Mutating a Nanobody Against a Ferredoxin Domain Protein

Our target is a (2Fe-2S) ferredoxin domain-containing protein from Alphaproteobacteria: MSEKPIKRVKADWAEVVLVCRKCSKKLKGGFGENGDQKLAKALRRALGAKGAGRKAASGVIEVDCLDVCPKGAVVAVRASAPGDWAVVPRGATISAVIESLGLAER

Our starting binder is this nanobody: QVQLVESGGGVVQPGRSLRLSCAASGFTFDGIEMGWYRQAPGKQRELVASIYIRGGRTYYADSVKGRFTISRDNSKNTMYLQMNSLKPEDTAVYYCAKLFYSKSTGLYLVWGQGTQVTVSS

A model of the two together, with the target as the first chain:
Amino acid sequence: MSEKPIKRVKADWAEVVLVCRKCSKKLKGGFGENGDQKLAKALRRALGAKGAGRKAASGVIEVDCLDVCPKGAVVAVRASAPGDWAVVPRGATISAVIESLGLAER
Amino acid sequence: QVQLVESGGGVVQPGRSLRLSCAASGFTFDGIEMGWYRQAPGKQRELVASIYIRGGRTYYADSVKGRFTISRDNSKNTMYLQMNSLKPEDTAVYYCAKLFYSKSTGLYLVWGQGTQVTVSS
Repeated sequence: MSEKPIKRVKADWAEVVLVCRKCSKKLKGGFGENGDQKLAKALRRALGAKGAGRKAASGVIEVDCLDVCPKGAVVAVRASAPGDWAVVPRGATISAVIESLGLAER
Repeated sequence: QVQLVESGGGVVQPGRSLRLSCAASGFTFDGIEMGWYRQAPGKQRELVASIYIRGGRTYYADSVKGRFTISRDNSKNTMYLQMNSLKPEDTAVYYCAKLFYSKSTGLYLVWGQGTQVTVSS
């Protein structure tokens, strides 16, 4: 009898941002230059993560409901500071989101 | 090369107004966002306001909402910050800045040299 081992895959992610999927779905966009992008998409573009998968420097992952459910906003969490959740209002600039989450070098 | 040059700072009494300008060059305007940041003595830099250059959508820190207005004139490659009802706590060096991404350094800001705003009686 043999068991399949737990294998490993290397990824370059140094940071992970979690974004509430339900919040994003309710807003139907609201971010990016034209206001038509979901927050996760706008963040991936800003962080150089679009299309990069495990080779990006940061991962942006949509997750199931985080049980805050704000009106007109999306909950986002920087995984390295998991107790400090941001409620990001519709239309926030990506600079404001990055500053609020502490994602850019100070 | 990217250049950002701030102007319009000065010393004013509380309740007065100032208008800052940021002349920008050396990068593509498409899909870009710029912002005003400030740093008071002994404090960390904070984002004050930001704007999407093409679409004009804006965001403000709570501490300046209703008093400050960011704008731009794309024909002049210039961003502005109108600062009304100035308070002593607005005293800081004000910088315009642009976020960039590099694979080697990650996210970083390119700064202008800054312009001093001092609000005191």

Let's look at the site. On the target, a loop from Gly91 to Thr93 leads into a helix carrying Ile94, Ser95, Ala96 and Glu99, and the binder's CDR1, CDR2 and framework gather around this stretch. CDR2 also reaches the loop at target Gly32 and Glu33, while CDR3 lies against target Leu47 and Ile98. Residues are numbered sequentially along each chain, without an antibody numbering scheme.

Every structure and binding outcome here is a computational estimate, and none has been measured. We compare each candidate with its parent, the best design up to that point.

1. We begin in CDR1 with p.Gly31Phe, replacing a glycine that only grazes target Glu33. Predicted affinity decreases. The candidate cannot be placed reliably on the target, so we have no new contacts to inspect. The loop may need glycine's flexibility, or may lack room for a ring.

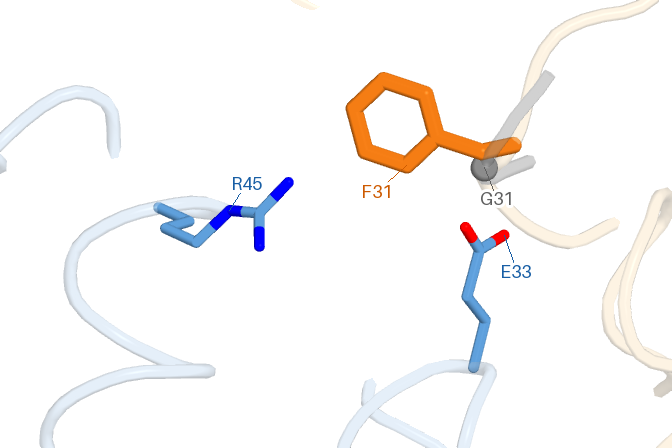
Binder mutation p.Gly31Phe with target Glu33 and Arg45; close-ups show the old side chain in gray, the new one in orange and target residues in blue. Each close-up shows one of several predicted models, with close polar atoms joined by dashes; some don't hold up in repeat predictions, and the text doesn't count them.

2. In CDR2, p.Thr58Asn changes a residue in light contact with target Gly91 and Thr93. This candidate ranks lower, and its binding geometry is uncertain. Such marginal contacts explain little, though threonine's branched side chain may support the local backbone shape.

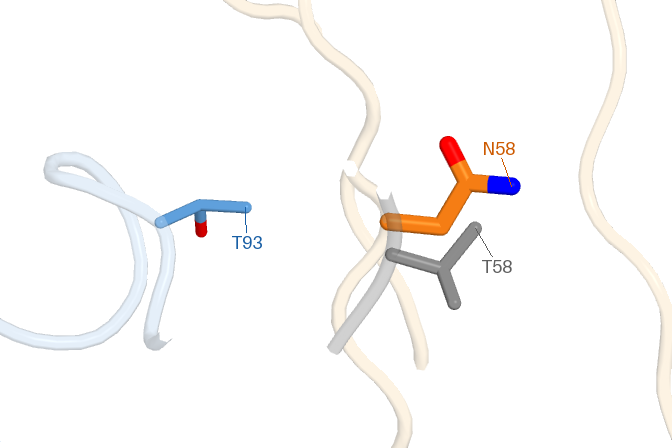
Binder mutation p.Thr58Asn beside target Thr93.

3. Next door, binder Arg57 hydrogen-bonds to the backbone of target Gly30, Gly32 and Gly91. With p.Arg57Thr, computed binding goes down, and no dependable pose emerges. Threonine is probably too short to make those bonds, but we can't separate their loss from the cost of putting a branched residue in this loop.

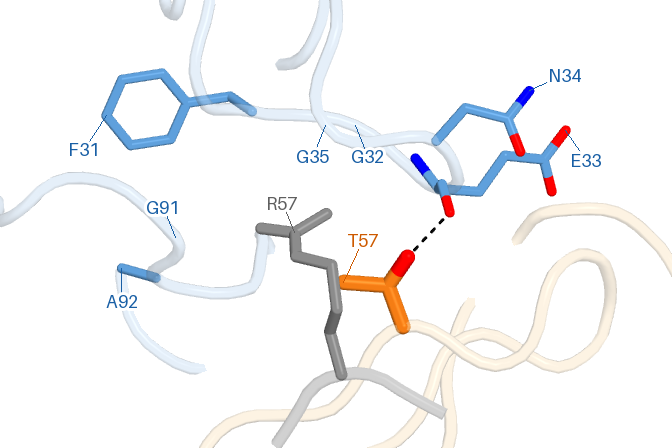
Binder mutation p.Arg57Thr with target Phe31 through Gly35, Gly91 and Ala92.

4. Still in CDR2, p.Arg54Thr replaces an arginine that rests against target Glu33 and forms a salt bridge with it. We expect a weaker binder. The complex is poorly defined, plausibly because a short, neutral side chain cannot supply that charge pair.

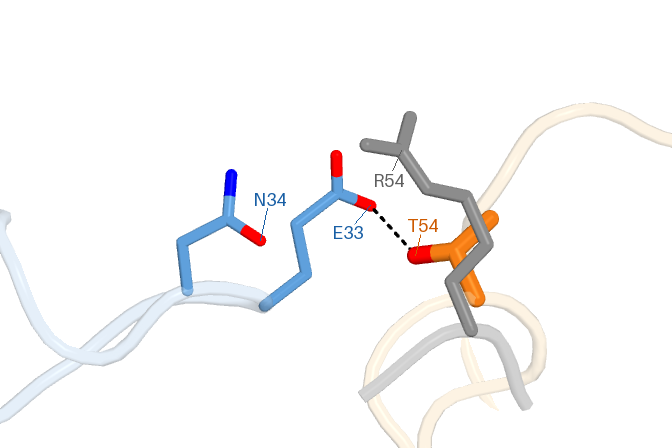
Binder mutation p.Arg54Thr with target Glu33 and Asn34.

5. Now take the binder's own Glu33, in CDR1, and p.Glu33Gln. The glutamate hydrogen-bonds to target Thr93 and Ser95, and to the backbone of Ile94 and Ser95. The candidate is inferior by the score and has no trustworthy pose. Glutamine is nearly the same size, which points to charge: backbone NH groups at the start of a helix suit a carboxylate particularly well.

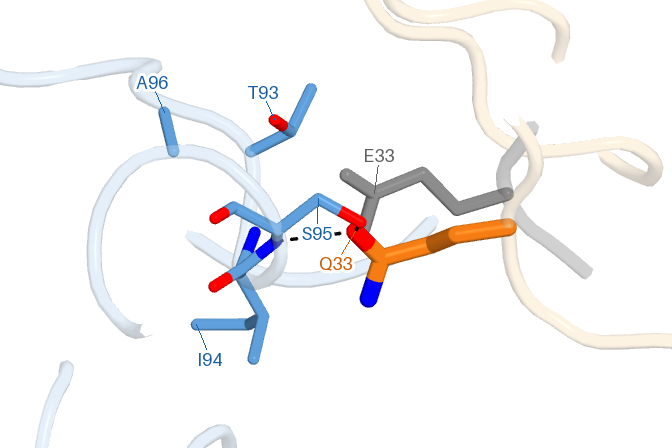
Binder mutation p.Glu33Gln with target Thr93 through Ala96.

6. Binder Ser50, in CDR2, sits against target Thr93 and shares a hydrogen bond with it. With p.Ser50Arg, predicted affinity decreases. Where this candidate would sit is unclear, but a long, charged side chain probably crowds a space that fits a small hydroxyl.

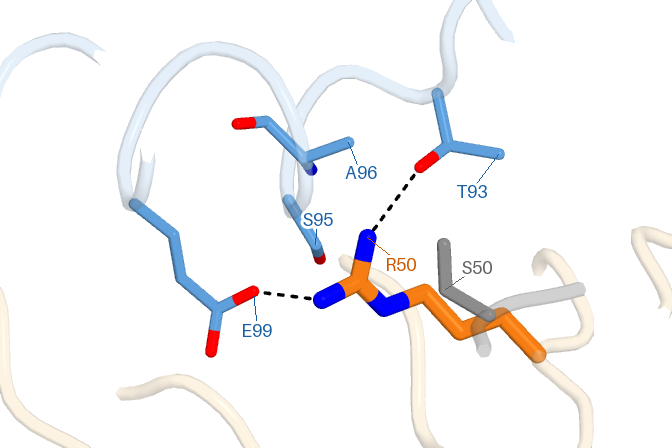
Binder mutation p.Ser50Arg with target Thr93, Ser95, Ala96 and Glu99.

7. At the same position, p.Ser50Gln offers target Thr93 a neutral amide in place of serine's hydroxyl. Computed binding goes down, again without a convincing complex. Glutamine can form hydrogen bonds and adds no charge, so size looks like the shared problem.

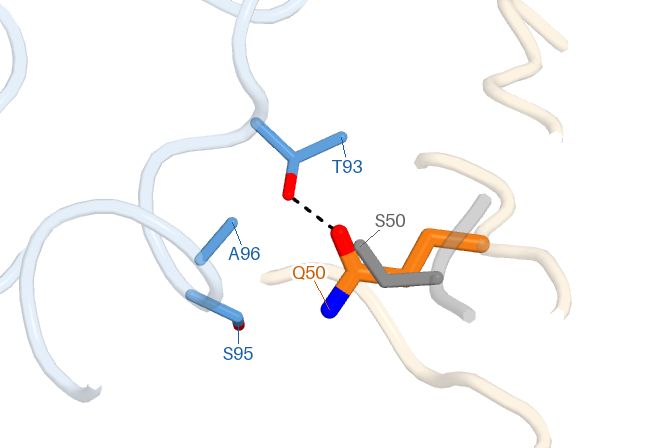
Binder mutation p.Ser50Gln with target Thr93, Ser95 and Ala96.

8. Over in CDR3, p.Tyr101Met replaces a ring lying against target Leu47 and Gly48. The candidate ranks lower, and its contacts can't be assigned with confidence. Methionine may give up tyrosine's fit without adding an interaction of its own.

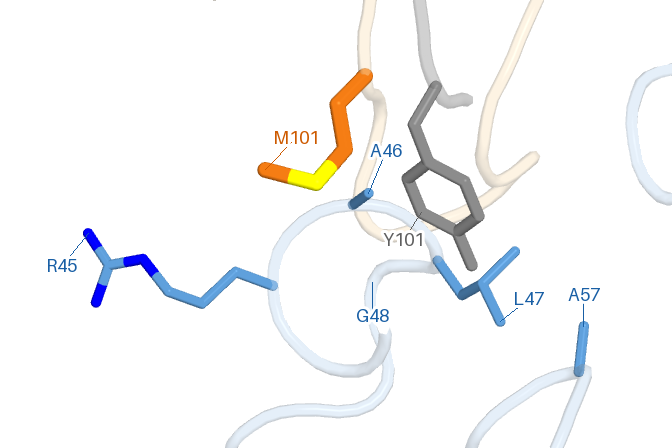
Binder mutation p.Tyr101Met with target Arg45 through Gly48 and Ala57.

9. We return to binder Ser50 and its hydrogen bond to target Thr93 with a shorter amide, p.Ser50Asn. This is expected to be a weaker binder, and its placement is unresolved. Arginine, glutamine and asparagine are all larger than serine, which suggests there is very little spare room here.

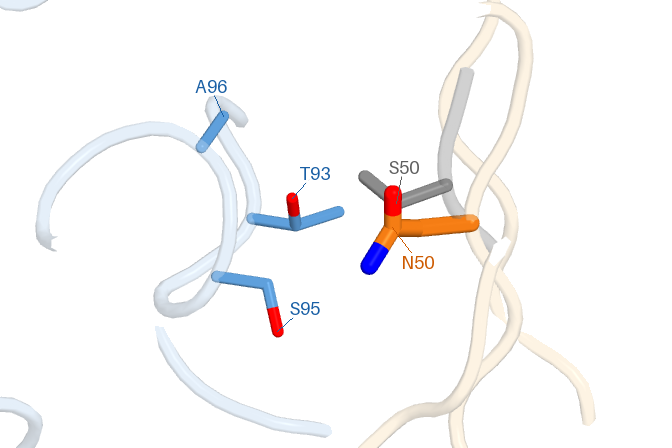
Binder mutation p.Ser50Asn with target Thr93, Ser95 and Ala96.

10. With p.Arg54Asn, an amide replaces the binder arginine that pairs with target Glu33. Predicted affinity decreases, and we get no reliable view of the interface. Like threonine, asparagine lacks both reach and positive charge, so the salt bridge seems useful to this parent.

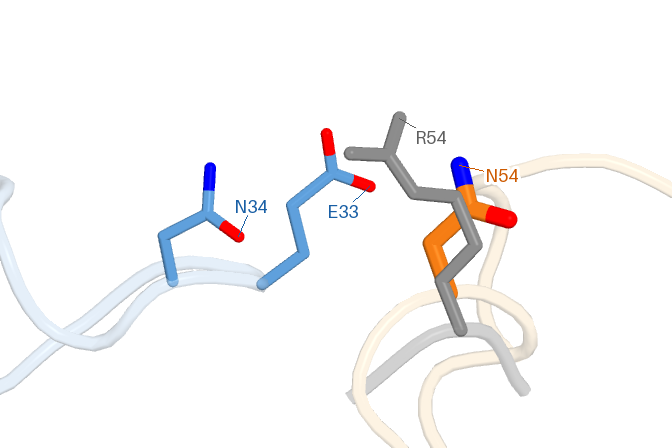
Binder mutation p.Arg54Asn with target Glu33 and Asn34.

11. The mutation p.Thr58Leu puts a hydrophobic side chain where threonine brushes target Gly91 and Thr93. By the score it is inferior, with no settled pose. Polar and nonpolar replacements have now fared alike, consistent with threonine shaping the binder itself, though the contacts can't establish that.

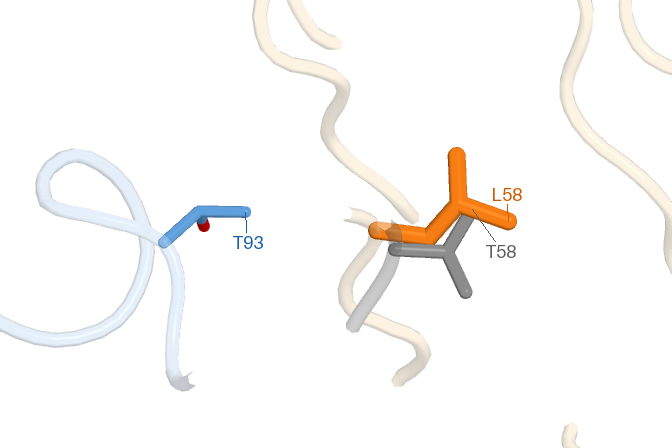
Binder mutation p.Thr58Leu beside target Thr93.

12. Consider p.Arg57Gly, which removes the CDR2 side chain bonded to the backbone of target Gly30, Gly32 and Gly91. Computed binding goes up, and this becomes the parent. The glycine only skims target Gly91 and Thr93, but the binder shifts. Its Tyr52 gains packing and a hydrogen bond to the backbone at target Ala92, and its framework Leu47 meets target Ser95. Binder Glu33 loses its hydrogen bond to target Thr93, and binder Arg45 parts from the like-charged target Arg106. Since threonine also removes the arginine, the benefit probably comes from glycine's small size or flexibility, which may allow a better seating with less repulsion.

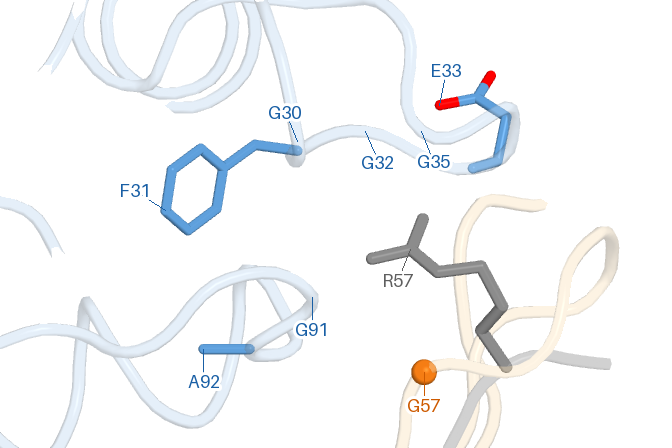
Binder mutation p.Arg57Gly with target Gly30 through Glu33, Gly35, Gly91 and Ala92.

13. In this parent, binder Tyr101 leans on target Arg45, and p.Tyr101Trp enlarges its ring. The candidate ranks lower and yields no credible pose. Tryptophan often stacks well with arginine, but here its bulk may be hard to accommodate.

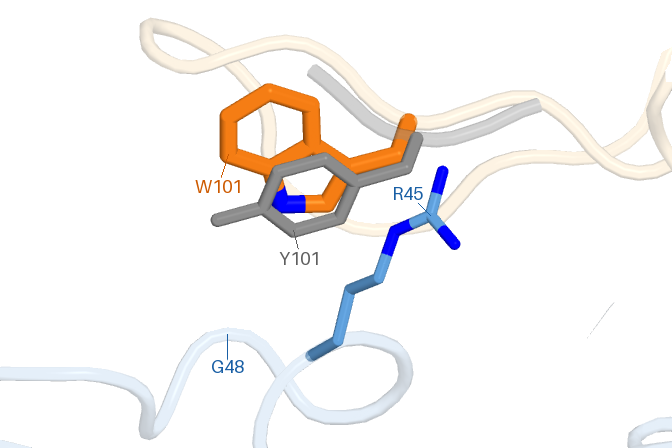
Binder mutation p.Tyr101Trp, laid onto the parent's pose, with target Arg45 and Gly48.

14. Back in CDR1, p.Glu33Tyr replaces the carboxylate that hydrogen-bonds to target Ser95 and the backbone of Ile94 and Ser95. Predicted affinity decreases. The binder adopts a different pose, with the tyrosine against target Ala14. Together with the glutamine result, this suggests that the glutamate anchors the binder at the start of the helix.

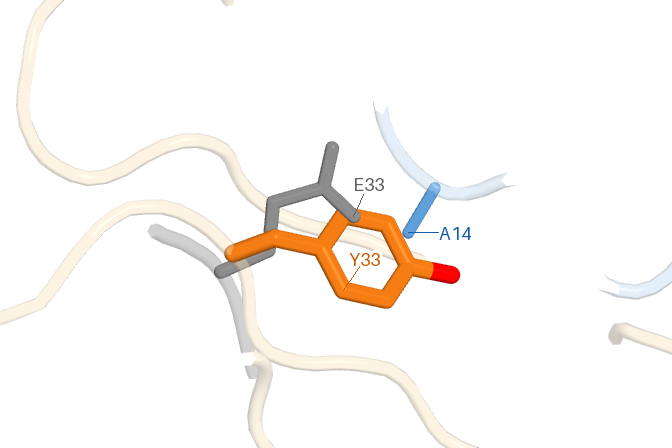
Binder mutation p.Glu33Tyr with target Ala14, the parent laid onto the new pose.

15. Also in CDR1, p.Phe29Asp exchanges an aromatic residue that has no consistent target contact for a small acid. The candidate is superior by the score and becomes the parent, keeping Gly57. The aspartate has no consistent contact either. Binder Tyr52 loses its packing against target Ala92, as does binder Leu99 against target Ile94. The contacts don't explain the gain, although a change in loop shape is possible.

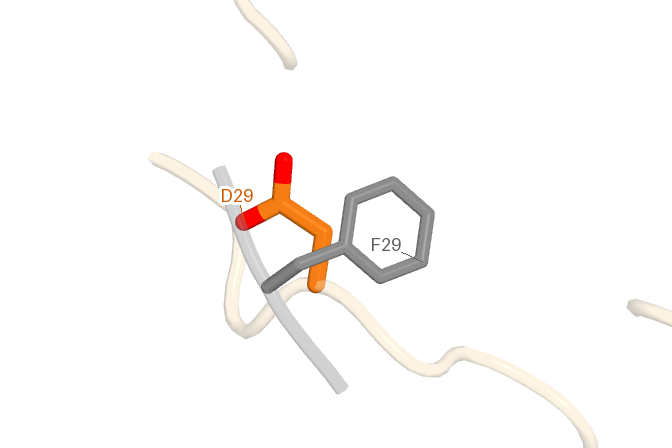
Binder mutation p.Phe29Asp, with no target residue near enough to draw.

16. In CDR3, p.Tyr101Glu puts an acid in place of the ring resting on target Arg45. We expect a stronger binder, and the mutation is kept. Glutamate still lies against target Arg45 and now forms salt bridges with both it and target Lys50. Complementary charge is the likely reason, something neither methionine nor tryptophan offers.

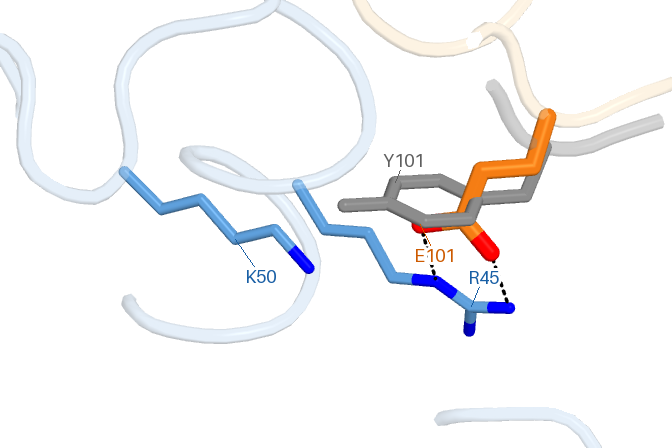
Binder mutation p.Tyr101Glu with target Arg45 and Lys50.

The best design overall combines p.Arg57Gly, p.Phe29Asp and p.Tyr101Glu. It ranks far higher than the starting nanobody, and its interface is predicted with moderate confidence.

Here is its sequence: QVQLVESGGGVVQPGRSLRLSCAASGFTDDGIEMGWYRQAPGKQRELVASIYIRGGGTYYADSVKGRFTISRDNSKNTMYLQMNSLKPEDTAVYYCAKLFESKSTGLYLVWGQGTQVTVSS

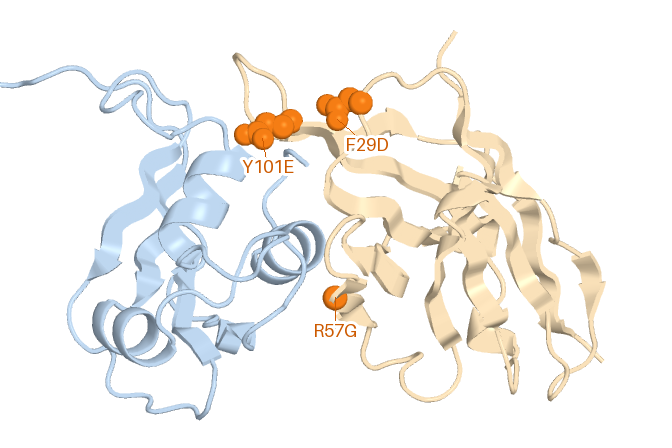
The whole final complex, with the target in pale blue, the binder in pale orange and the side chains that differ from the start as orange spheres.

So what does this target want? The predictions favor two glutamates on the binder. Glu33 meets the start of the target helix at Ile94 and Ser95, and Glu101 pairs with target Arg45 and Lys50. They also favor a small hydroxyl at binder position 50, facing target Thr93, with glycine at binder position 57 and threonine at 58. Aspartate is preferred to phenylalanine at binder position 29, for reasons that remain unclear.

Other binder residues complete the modelled interface, though no candidate tests them. Tyr52 and Tyr59 both lie against target Thr93, and framework Leu47 covers target Ser95, Ala96 and Glu99. Binder Leu107 contacts target Ala46 and Ile94, with a backbone hydrogen bond to Ala46.

On the binder, the predictions argue against neutral replacements for Glu33, larger side chains at 50, phenylalanine at 31, threonine at 57, and methionine or tryptophan at 101. They also disfavor short, neutral replacements for Arg54 in the starting design, although its salt bridge is not among the final contacts. In short, they favor compact residues where CDR2 approaches the target, and negative charge facing the start of the helix and the basic patch.